# Reading an antibody interface on a lactococcin 972 family bacteriocin

The target is a lactococcin 972 family bacteriocin from Olsenella profusa. The site is made mostly of loops, with a few strand residues alongside, and the binder is an antibody Fv.

Target sequence: MTPVSAFAATPSTDQTTVQEHGTVVDLVVPGRHVQYPSEGGTWEYGFWNAMFRSYYTVGRCHGSTAIANGRTMRSIDTAAGRRSIAEIHGLNGPMTSAQYYYRVC

Starting design: VH: QVQLVQSGAEVKKPGSSVKVSCKASGYTFTEVIDNWVRQAPGQGLEWMGWIVDFVNLIYYNPKFKGRVTITADKSTSTAYMELSSLRSEDTAVYYCARNINGSDTMYWGQGTTVTVSS VL: DIVMTQSPDSLAVSLGERATINCRSSQSLLLSGSNNALEWYQQKPGQPPKLLIYKGSNRASGVPDRFSGSGSGTDFTLTISSLQAEDVAVYYCFHGYNAPFTFGGGTKVEIK

In silico complex, binder last:
């Protein structure tokens, strides 16, 4: 299954504090995916080396989030140029789904 | 001990270009952020731009209006900054400053004096 | 662009007394908790800058504990609790919140 190359719709915000952007992957296939958000920088997400990962690097305050295996890992707000890190260790089974997001501050 | 070594001093005429190199010795870092900073005589510090080499993200300070080009060669652990269309006000000491992703350490080169005069 | 305003431009302090340098940013530099995208640098004549404080309040390795950073958001302070002769330098604040990054104008510290 090929993941959607365009960004998925923004998840619902709770009183619009921070807008998260990202994608839902209903069946996780191993592999690193790279997108170049309109907010700038490089967003890397997917499953590789036994982790569900969402990494974001951009020239402004930012963060990233991974959701998989009943867990949510939300990175701290991260300084420009540093890779924000959201990782969930897990097994990639045939029915595994994941969500990956990035944000700017 | 990690050391950043910059290329030597340059004397340039207005309208020409200069390319300054910055090479790490001691260690080869895998994920680096190279900043370029200049300081005119008697003046403060001015950030010129950076390259984030692990995602090849480059940002130039708009103040330089496209006159700056920053590159890196990961195989030699060397960063370069080129400033074109030199003017007398570009006379300054040019520094490279290197962060390592995941570290709070900042390494600075010794500085490269560039003098622009007729 | 984020503007960094330092005060004072220069400061004369007697040996052993407290030096206080202020830095104000035109927008918040807060990242999370007590972490701000703000650094303090020391520069002596003929030398590159040296990192003193990162993330607003964390002392860099090898920096004497008489140096401390405080503040959050838009207002920051570098304090030298007991000025020593080797502390004569120019001090700069710097933000890494959003590119382009900018330095404050600098504060020259001298012995009174």
């Amino acid at each position: 299954m090929t993941p959607v190359s365009a960004f998925a719709a923004t998840p619902s915000t709770d009183q619009t504090t921070v807008q998260e952007h990202g994608t839902v992957v209903d069946l996780v296939v191993p592999g690193r995916h790279v997108q170049y958000p309109s907010e700038g920088g490089t967003w890397e997400y997917g499953f590789w080396n036994a982790m569900f990962r969402s990494y974001y690097t951009v020239g402004r305050c930012h963060g990233s989030t991974a959701i998989a295996n009943g867990r949510t890992m939300r990175s701290i707000d991260t300084a420009a140029g540093r890779r924000s890190i959201a990782e969930i260790h897990g097994l990639n089974g045939p029915m595994t789904s994941a969500q990956y997001y990035y944000r700017v501050c | 001990q990690v050391q950043l070594v910059q290329s030597g001093a340059e004397v340039k005429k207005p309208g020409s270009s200069v390319k300054v190199s910055c090479k790490a010795s001691g260690y080869t870092f895998t994920e680096v952020i190279d900043n370029w900073v200049r300081q005119a005589p008697g003046q403060g510090l001015e950030w010129m731009g950076w390259i984030v080499d692990f995602v090849n993200l480059i940002y130039y300070n708009p103040k330089f209006k496209g006159r700056v080009t920053i590159t890196a060669d990961k195989s030699t652990s060397t960063a370069y900054m080129e400033l074109s269309s030199l003017r007398s006000e570009d006379t300054a000491v040019y520094y490279c400053a290197r962060n390592i992703n995941g570290s709070d350490t900042m390494y600075w080169g010794q500085g490269t004096t560039v003098t622009v005069s007729s | 662009d984020i503007v960094m305003t330092q005060s004072p431009d220069s400061l004369a302090v007697s040996l052993g007394e407290r030096a206080t340098i202020n830095c104000r940013s035109s927008q918040s530099l807060l990242l999370s908790g007590s972490n701000n995208a703000l650094e303090w640098y020391q520069q002596k004549p003929g030398q590159p800058p040296k990192l003193l404080i990162y993330k607003g309040s964390n002392r860099a390795s090898g920096v004497p504990d008489r140096f401390s950073g405080s503040g959050s958001g838009t207002d920051f302070t570098l304090t030298i609790s007991s000025l020593q002769a080797e502390d004569v330098a120019v001090y700069y604040c710097f933000h890494g919140y959003n590119a382009p990054f900018t330095f404050g104008g600098g504060t020259k510290v001298e012995i009174k």

Numbering runs sequentially along each chain and follows no antibody scheme. The target's strands contribute Thr42, Glu44 and Thr57 to the site, and its loops contribute Val58 to Cys61, Ile76 to Arg83, and Cys105. All structures and binding outcomes here are computed, not measured.

Each step makes one or more substitutions in the baseline, the best design so far, and is compared with it.

## The heavy-chain face

Step 1. Does the variant with heavy-chain L57M and light-chain N98S retain, exceed or fall short of the baseline's binding?

Result: It is predicted to fall short. In the baseline, heavy-chain Leu57 rests against target Thr57 and Val58, while light-chain Asn98 lies against target Arg60 and hydrogen-bonds to the Cys61 backbone. Serine may be too short to do the same, but the variant cannot be placed reliably, and either substitution could be responsible.

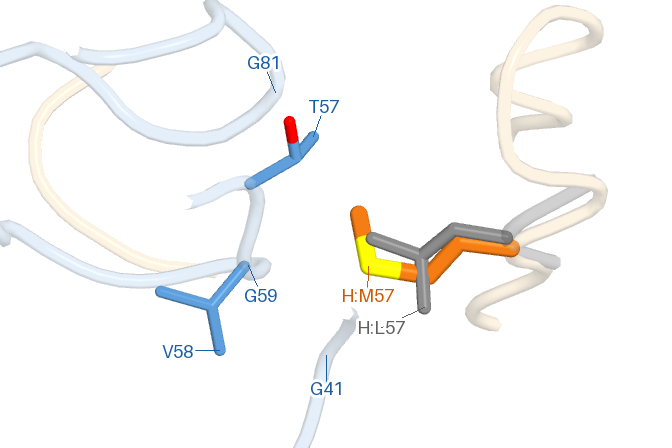
Heavy-chain L57M, with the old side chain gray, the new one orange, and target residues including Thr57 and Val58 blue. The close-ups each come from a single predicted structure, whose polar contacts are dashed; some don't hold up in repeat predictions, and the text doesn't count them.

Step 2. Is heavy-chain Y59D neutral as far as binding goes?

Result: Yes, it is predicted to be about neutral, and the baseline stays. Heavy-chain Tyr59 has no stable contact with the target, and aspartate only grazes target Gly59, so the ring appears to contribute little.

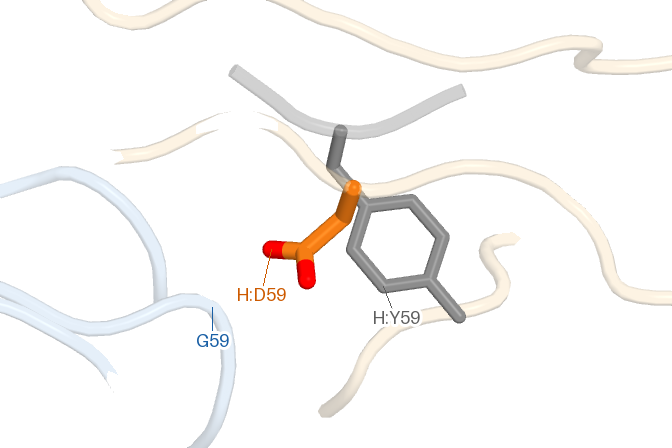
Heavy-chain Y59D beside target Gly59.

Step 3. Would heavy-chain I33D and I100L make the binder better?

Result: Probably not; predicted binding is far worse. Both isoleucines lightly touch target Arg82, and Ile33 also brushes target Gly81. With no dependable model of the variant, these slight contacts do not explain so large a loss.

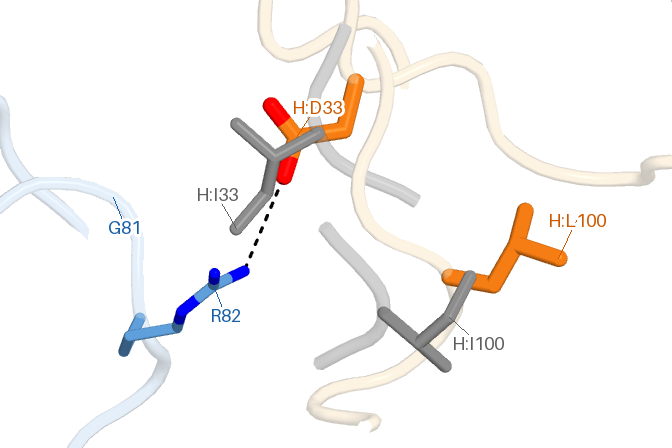
Heavy-chain I33D and I100L with target Gly81 and Arg82.

## The light-chain loops and the patch around target Arg83

Step 4. Determine whether light-chain L31R retains, exceeds or falls short of the baseline's binding.

Result: It falls far short in the prediction. Light-chain Leu31 nestles against target Cys61, Asp77 and Ala79. Arginine might seem a good partner for Asp77, but no reliable pose emerges. A long, charged side chain probably suits this spot less than a compact, nonpolar one.

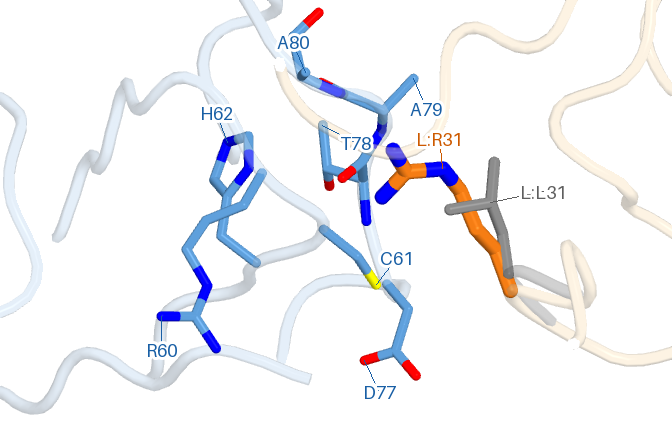
Light-chain L31R overlaid on the baseline pose, near target Cys61, Asp77 and Ala79.

Step 5. Is heavy-chain F54I a neutral substitution?

Result: No, it is predicted to be highly detrimental. Heavy-chain Phe54 lies against target Thr57 and Arg83. A flat aromatic ring can offer arginine a broad face that branched isoleucine lacks. This is a plausible cause, although the variant's own contacts are uncertain.

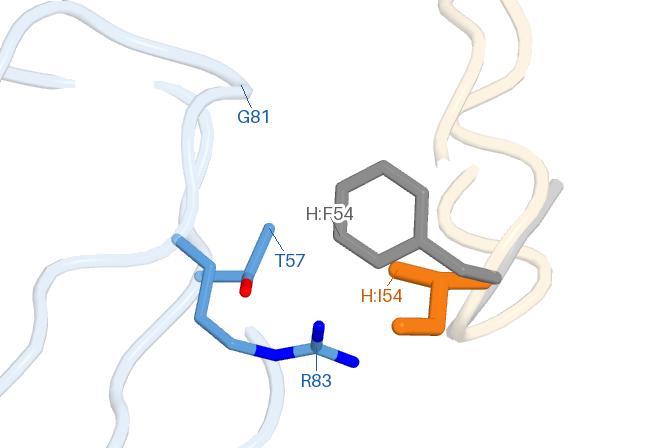
Heavy-chain F54I overlaid on the baseline pose, with target Thr57, Gly81 and Arg83.

Step 6. Would heavy-chain D104Y with light-chain L31N improve the binder?

Result: Probably not; computed binding looks far worse. Heavy-chain Asp104 only skims target Arg82, whereas light-chain Leu31 fits against target Cys61, Asp77 and Ala79. Polar asparagine may replace that leucine poorly, but the bound arrangement is unresolved and the effects cannot be separated.

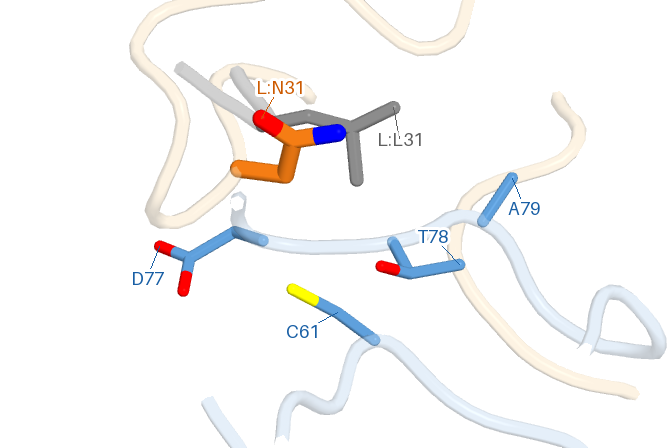
Light-chain L31N superimposed on the baseline pose, near target Cys61, Asp77 and Ala79.

Step 7. Does heavy-chain N101G with light-chain L31H match, exceed or fall short of the baseline?

Result: Its predicted binding falls far short. Heavy-chain Asn101 hydrogen-bonds to the backbone of target Arg83. Glycine removes that side chain and may loosen the loop, while histidine puts a polar ring where light-chain Leu31 packs. Either could hurt, and there is no trustworthy pose to consult.

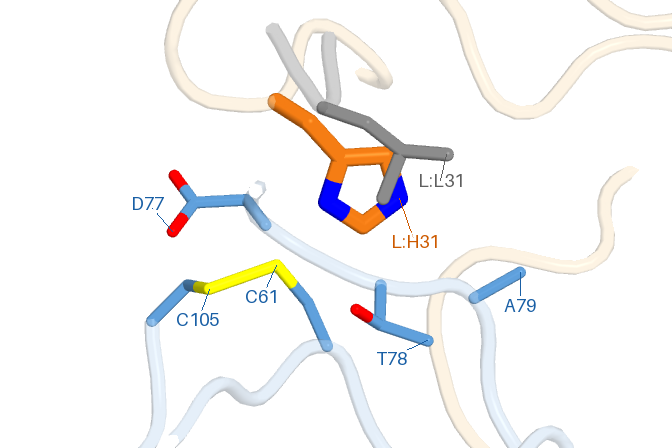
Light-chain L31H overlaid on the baseline pose, with target Cys61, Asp77, Ala79 and Cys105.

Step 8. Are heavy-chain N99Q and D104Q, with light-chain G96F, neutral for binding?

Result: No, the set is predicted to be detrimental. Heavy-chain Asn99 and Asp104 graze target Arg82, and light-chain Gly96 grazes target Ala79 and Ala80. Every replacement is larger, so crowding is possible, but the variant's placement is too uncertain to show it.

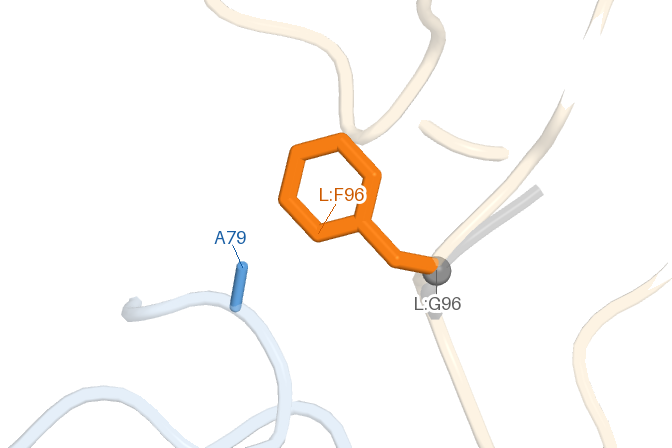
Light-chain G96F beside target Ala79.

Step 9. Would light-chain L31V make the binder better?

Result: Probably not; it looks worse in the prediction. Valine stays nonpolar but is shorter than leucine, and may not span target Cys61, Asp77 and Ala79. Its contacts are unresolved, but a milder loss than with arginine suggests that both nonpolar character and reach matter.

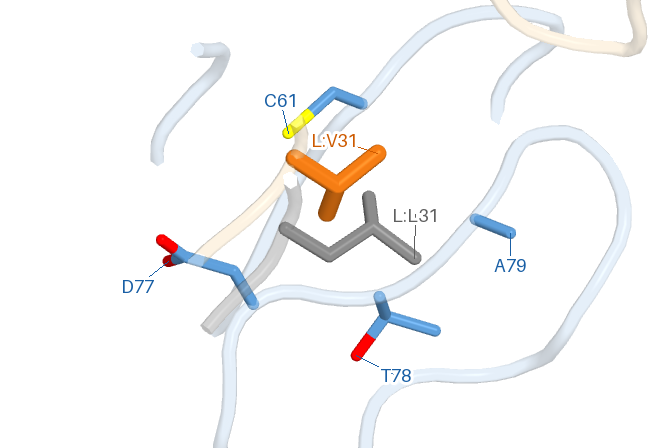
Light-chain L31V with target Cys61, Asp77, Thr78 and Ala79.

Step 10. Determine how heavy-chain I33E with light-chain L31R and S32I compares with the baseline.

Result: It is predicted to fall far short. Heavy-chain Ile33 brushes target Gly81 and Arg82, and light-chain Ser32 brushes target Ile76 and Asp77. The variant has no well-defined pose. Because L31R alone gives a large loss, this step says little about its companions.

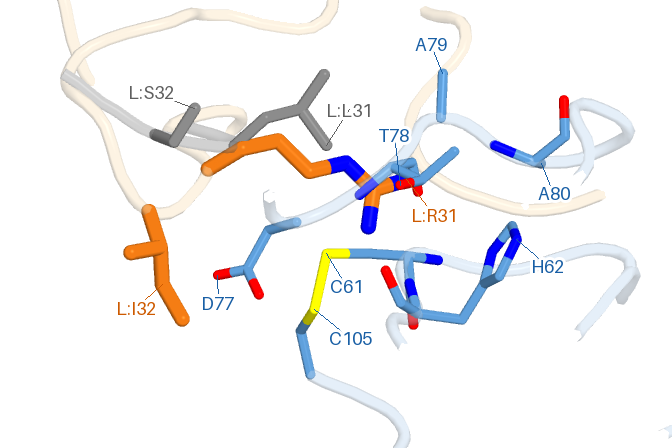
Light-chain L31R and S32I laid over the baseline pose, near target Cys61, Asp77 and Ala79.

## Along the target loop from Ile76 to Arg83

Step 11. Is heavy-chain N101Q with light-chain S32D a neutral change?

Result: No, it is predicted to be highly beneficial, and both substitutions enter the baseline. Heavy-chain Gln101 keeps the hydrogen bond to the target Arg83 backbone and now also packs against that residue, plausibly through its extra methylene. Light-chain Asp32 settles against target Ile76, which serine only grazes.

Nearby, light-chain Leu31 trades target Cys61 for Thr78, and light-chain Tyr97 gains a backbone hydrogen bond with target Ala80. Heavy-chain Leu57 reaches target Gly41, while heavy-chain Trp50 leaves target Ala80. Neither substitution is tested alone, so the credit belongs to the pair.

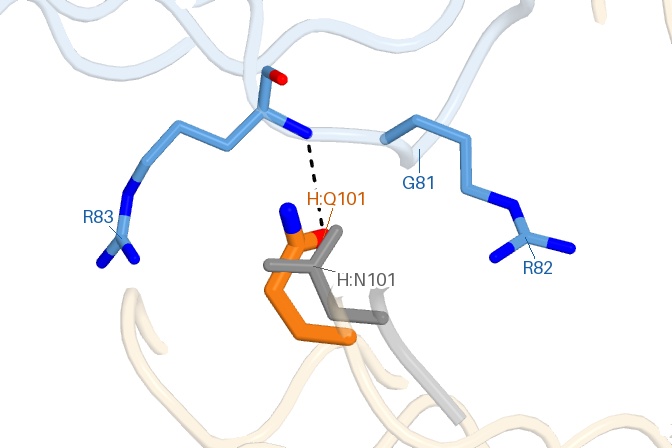
Heavy-chain N101Q with target Gly81, Arg82 and Arg83.

Step 12. Would light-chain F101L make the binder better?

Result: Probably, yes; predicted binding improves, and the substitution is carried forward. Light-chain Phe101 presses against target Ala80, whereas leucine hardly reaches it. Heavy-chain Trp50 regains its contact with Ala80, so the smaller side chain may let its neighbors settle differently. The Gly41 contact of heavy-chain Leu57 and the Ala80 hydrogen bond of light-chain Tyr97 disappear, suggesting that neither is essential.

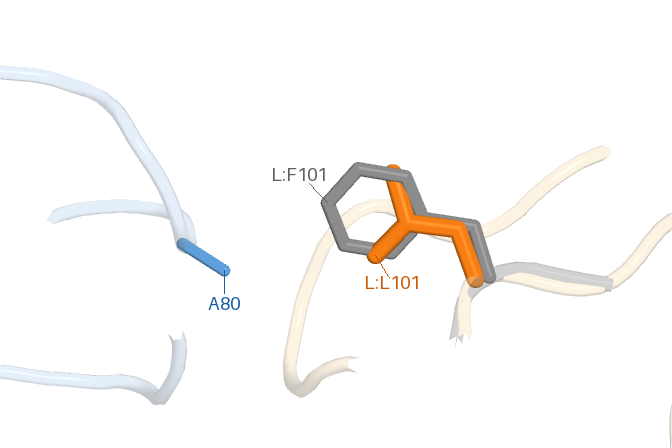
Light-chain F101L beside target Ala80.

Step 13. Do heavy-chain L57I, Q101N and S103D together retain, exceed or fall short of the baseline's binding?

Result: They are predicted to fall short. On the heavy chain, Ile57 keeps target Thr57 but exchanges Val58 for Gly41. Asn101 only skims target Arg83, losing glutamine's hydrogen bond and packing, while Asp103 preserves the backbone hydrogen bond to target Arg82.

Heavy-chain Asp104 loses a salt bridge that it makes with Arg82 in the current baseline. New contacts, from heavy-chain Tyr59 to target Gly59 and heavy-chain Asn99 to Arg82, apparently do not compensate. The shortening at position 101 is a plausible cause, though not an isolated one.

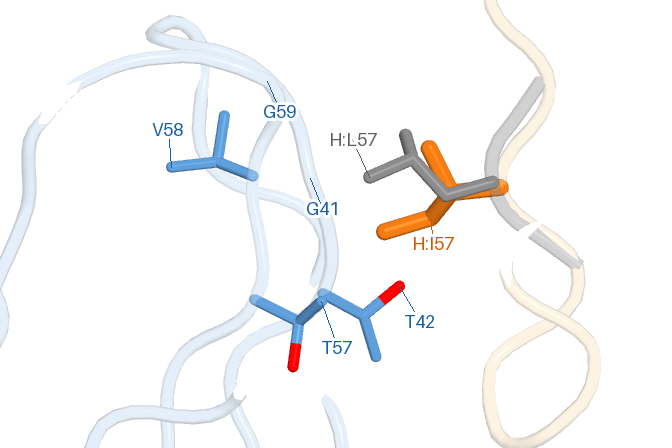
Heavy-chain L57I with target Gly41, Thr57 and Val58.

Step 14. Are light-chain L31R, D32E and Y97F neutral as a group?

Result: No, they are computed to be highly detrimental. In the baseline light chain, Leu31 lies along target Asp77 to Ala79, Asp32 meets target Ile76, and Tyr97 packs against target Cys61 and pairs with its backbone. The variant cannot be positioned with confidence. L31R is the leading suspect given step 4, but the others may contribute.

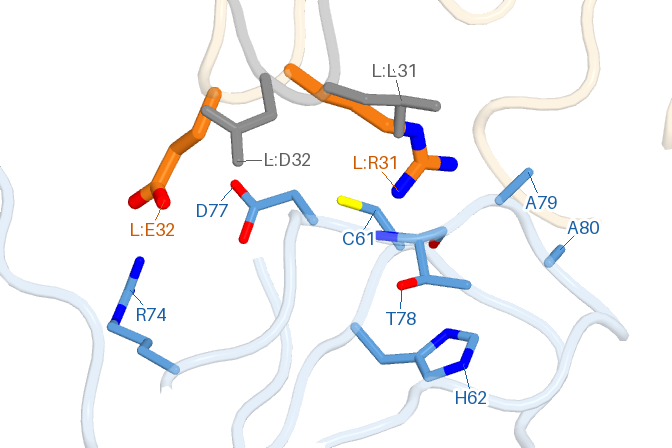
Light-chain L31R and D32E overlaid on the baseline pose, near target Arg74, Asp77, Thr78 and Ala79.

## Around target Gly59, Arg60 and Arg82

Step 15. Would heavy-chain Y59D, T105L and M106V improve the binder?

Result: Probably, yes; modelled binding is better, and all three join the baseline. Heavy-chain Asp59 just grazes target Gly59, and positions 105 and 106 have no lasting target contact before or after. Elsewhere on that chain, Ile100 gains a backbone hydrogen bond to target Arg82, Asp104 loses its salt bridge to Arg82, and Trp50 leaves target Gly59.

Y59D alone is about neutral on the earlier baseline, so the other substitutions may help by reshaping the third heavy-chain loop. The direct contacts do not explain the gain.

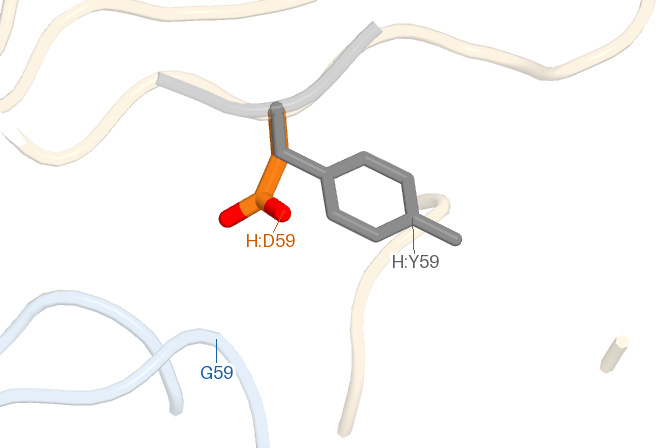
Heavy-chain Y59D next to target Gly59.

Step 16. Determine whether heavy-chain I33G with Q101N retains, exceeds or falls short of the baseline's binding.

Result: It falls short in the prediction. Heavy-chain Ile33 by now rests against target Arg82, a contact that glycine gives up. Heavy-chain Asn101 merely brushes Arg82 in place of glutamine's hold on target Arg83, and heavy-chain Ser103 loses its backbone hydrogen bond to Arg82. Both substitutions reduce contact with the arginine pair, which probably accounts for the decline.

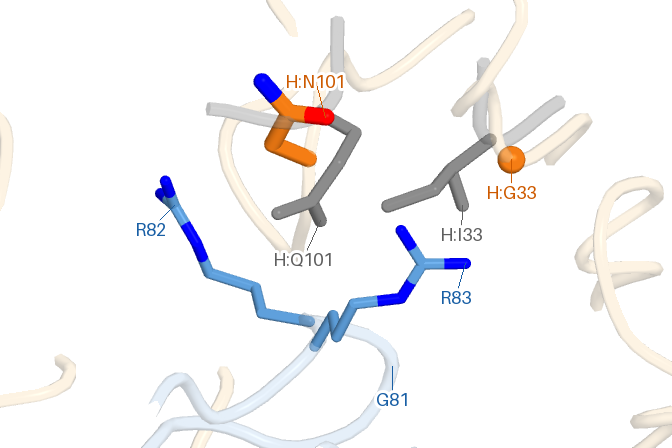
Heavy-chain Q101N and I33G with target Gly81, Arg82 and Arg83.

Step 17. Is heavy-chain V52Y with light-chain N98L neutral for binding?

Result: No, the predicted loss is large. Heavy-chain Val52 lightly touches target Thr57 and Gly81. Tyrosine packs against Thr57 but seems to displace its neighbors: heavy-chain Phe54 loses target Thr57 and Arg83, and heavy-chain Leu57 loses Thr57.

Light-chain Leu98 still meets target Arg60 but lacks asparagine's hydrogen bond to the Cys61 backbone. Heavy-chain Val55 gains a backbone hydrogen bond to target Thr42 and light-chain Leu31 regains target Cys61, apparently without making up the difference. Either substitution, or both, could be responsible.

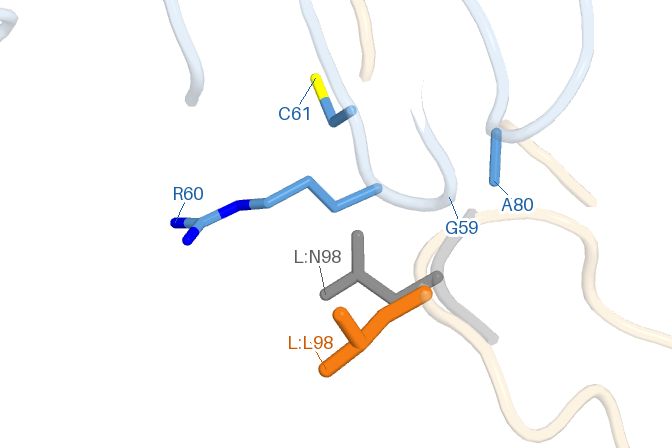
Light-chain N98L with target Gly59, Arg60, Cys61 and Ala80.

## The whole interface

The best design is the one from step 15. It carries heavy-chain Y59D, N101Q, T105L and M106V with light-chain S32D and F101L. Its predicted binding is far better than the starting design's, and its interface is modelled with confidence.

Final design: VH: QVQLVQSGAEVKKPGSSVKVSCKASGYTFTEVIDNWVRQAPGQGLEWMGWIVDFVNLIDYNPKFKGRVTITADKSTSTAYMELSSLRSEDTAVYYCARNIQGSDLVYWGQGTTVTVSS VL: DIVMTQSPDSLAVSLGERATINCRSSQSLLLDGSNNALEWYQQKPGQPPKLLIYKGSNRASGVPDRFSGSGSGTDFTLTISSLQAEDVAVYYCFHGYNAPLTFGGGTKVEIK

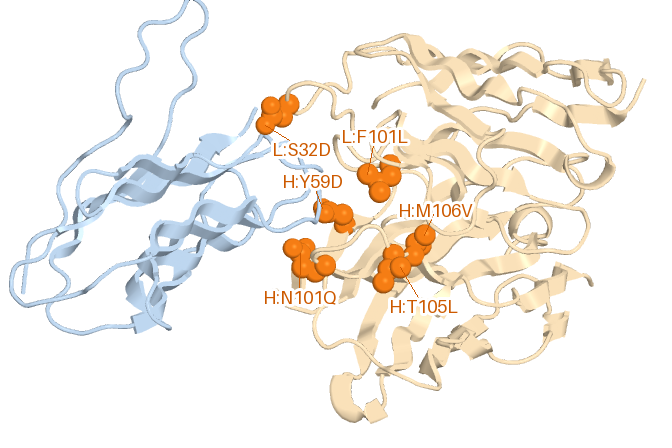
The final complex, with the target pale blue, the binder pale orange, and side chains that differ from the start as orange spheres.

The predictions favor a binder that surrounds target Arg82 and Arg83. On the heavy chain, Arg83 is met by acidic Glu31 in a salt bridge, aromatic Phe54, and Gln101, whose amide side chain is long enough both to pack and to hydrogen-bond. Arg82 is met by nonpolar Ile33 and by backbone hydrogen bonds from Ile100 and Ser103. Nonpolar heavy-chain Val55 and Leu57 cover the patch of target Thr42, Thr57 and Val58, while heavy-chain Trp50 covers target Ala80 and Gly81.

On the light chain, the predictions favor leucine at 31 against target Asp77 to Ala79, and leucine over phenylalanine at 101. Aspartate at 32, beside target Ile76, is favored in company with heavy-chain Gln101. Light-chain Gly96, Tyr97 and Ala99 pair backbone to backbone with target Ala80, Cys61 and Gly59, and light-chain Asn98 offers an amide to the Cys61 backbone.

The clearest substitutions to avoid are light-chain L31R and L31V and heavy-chain F54I, each predicted to weaken binding on its own. More tentatively, since the evidence comes from combinations, the predictions disfavor an acid or glycine at heavy-chain 33, a bulky ring at heavy-chain 52 or light-chain 96, a shorter side chain at heavy-chain 101, and loss of the amide at light-chain 98.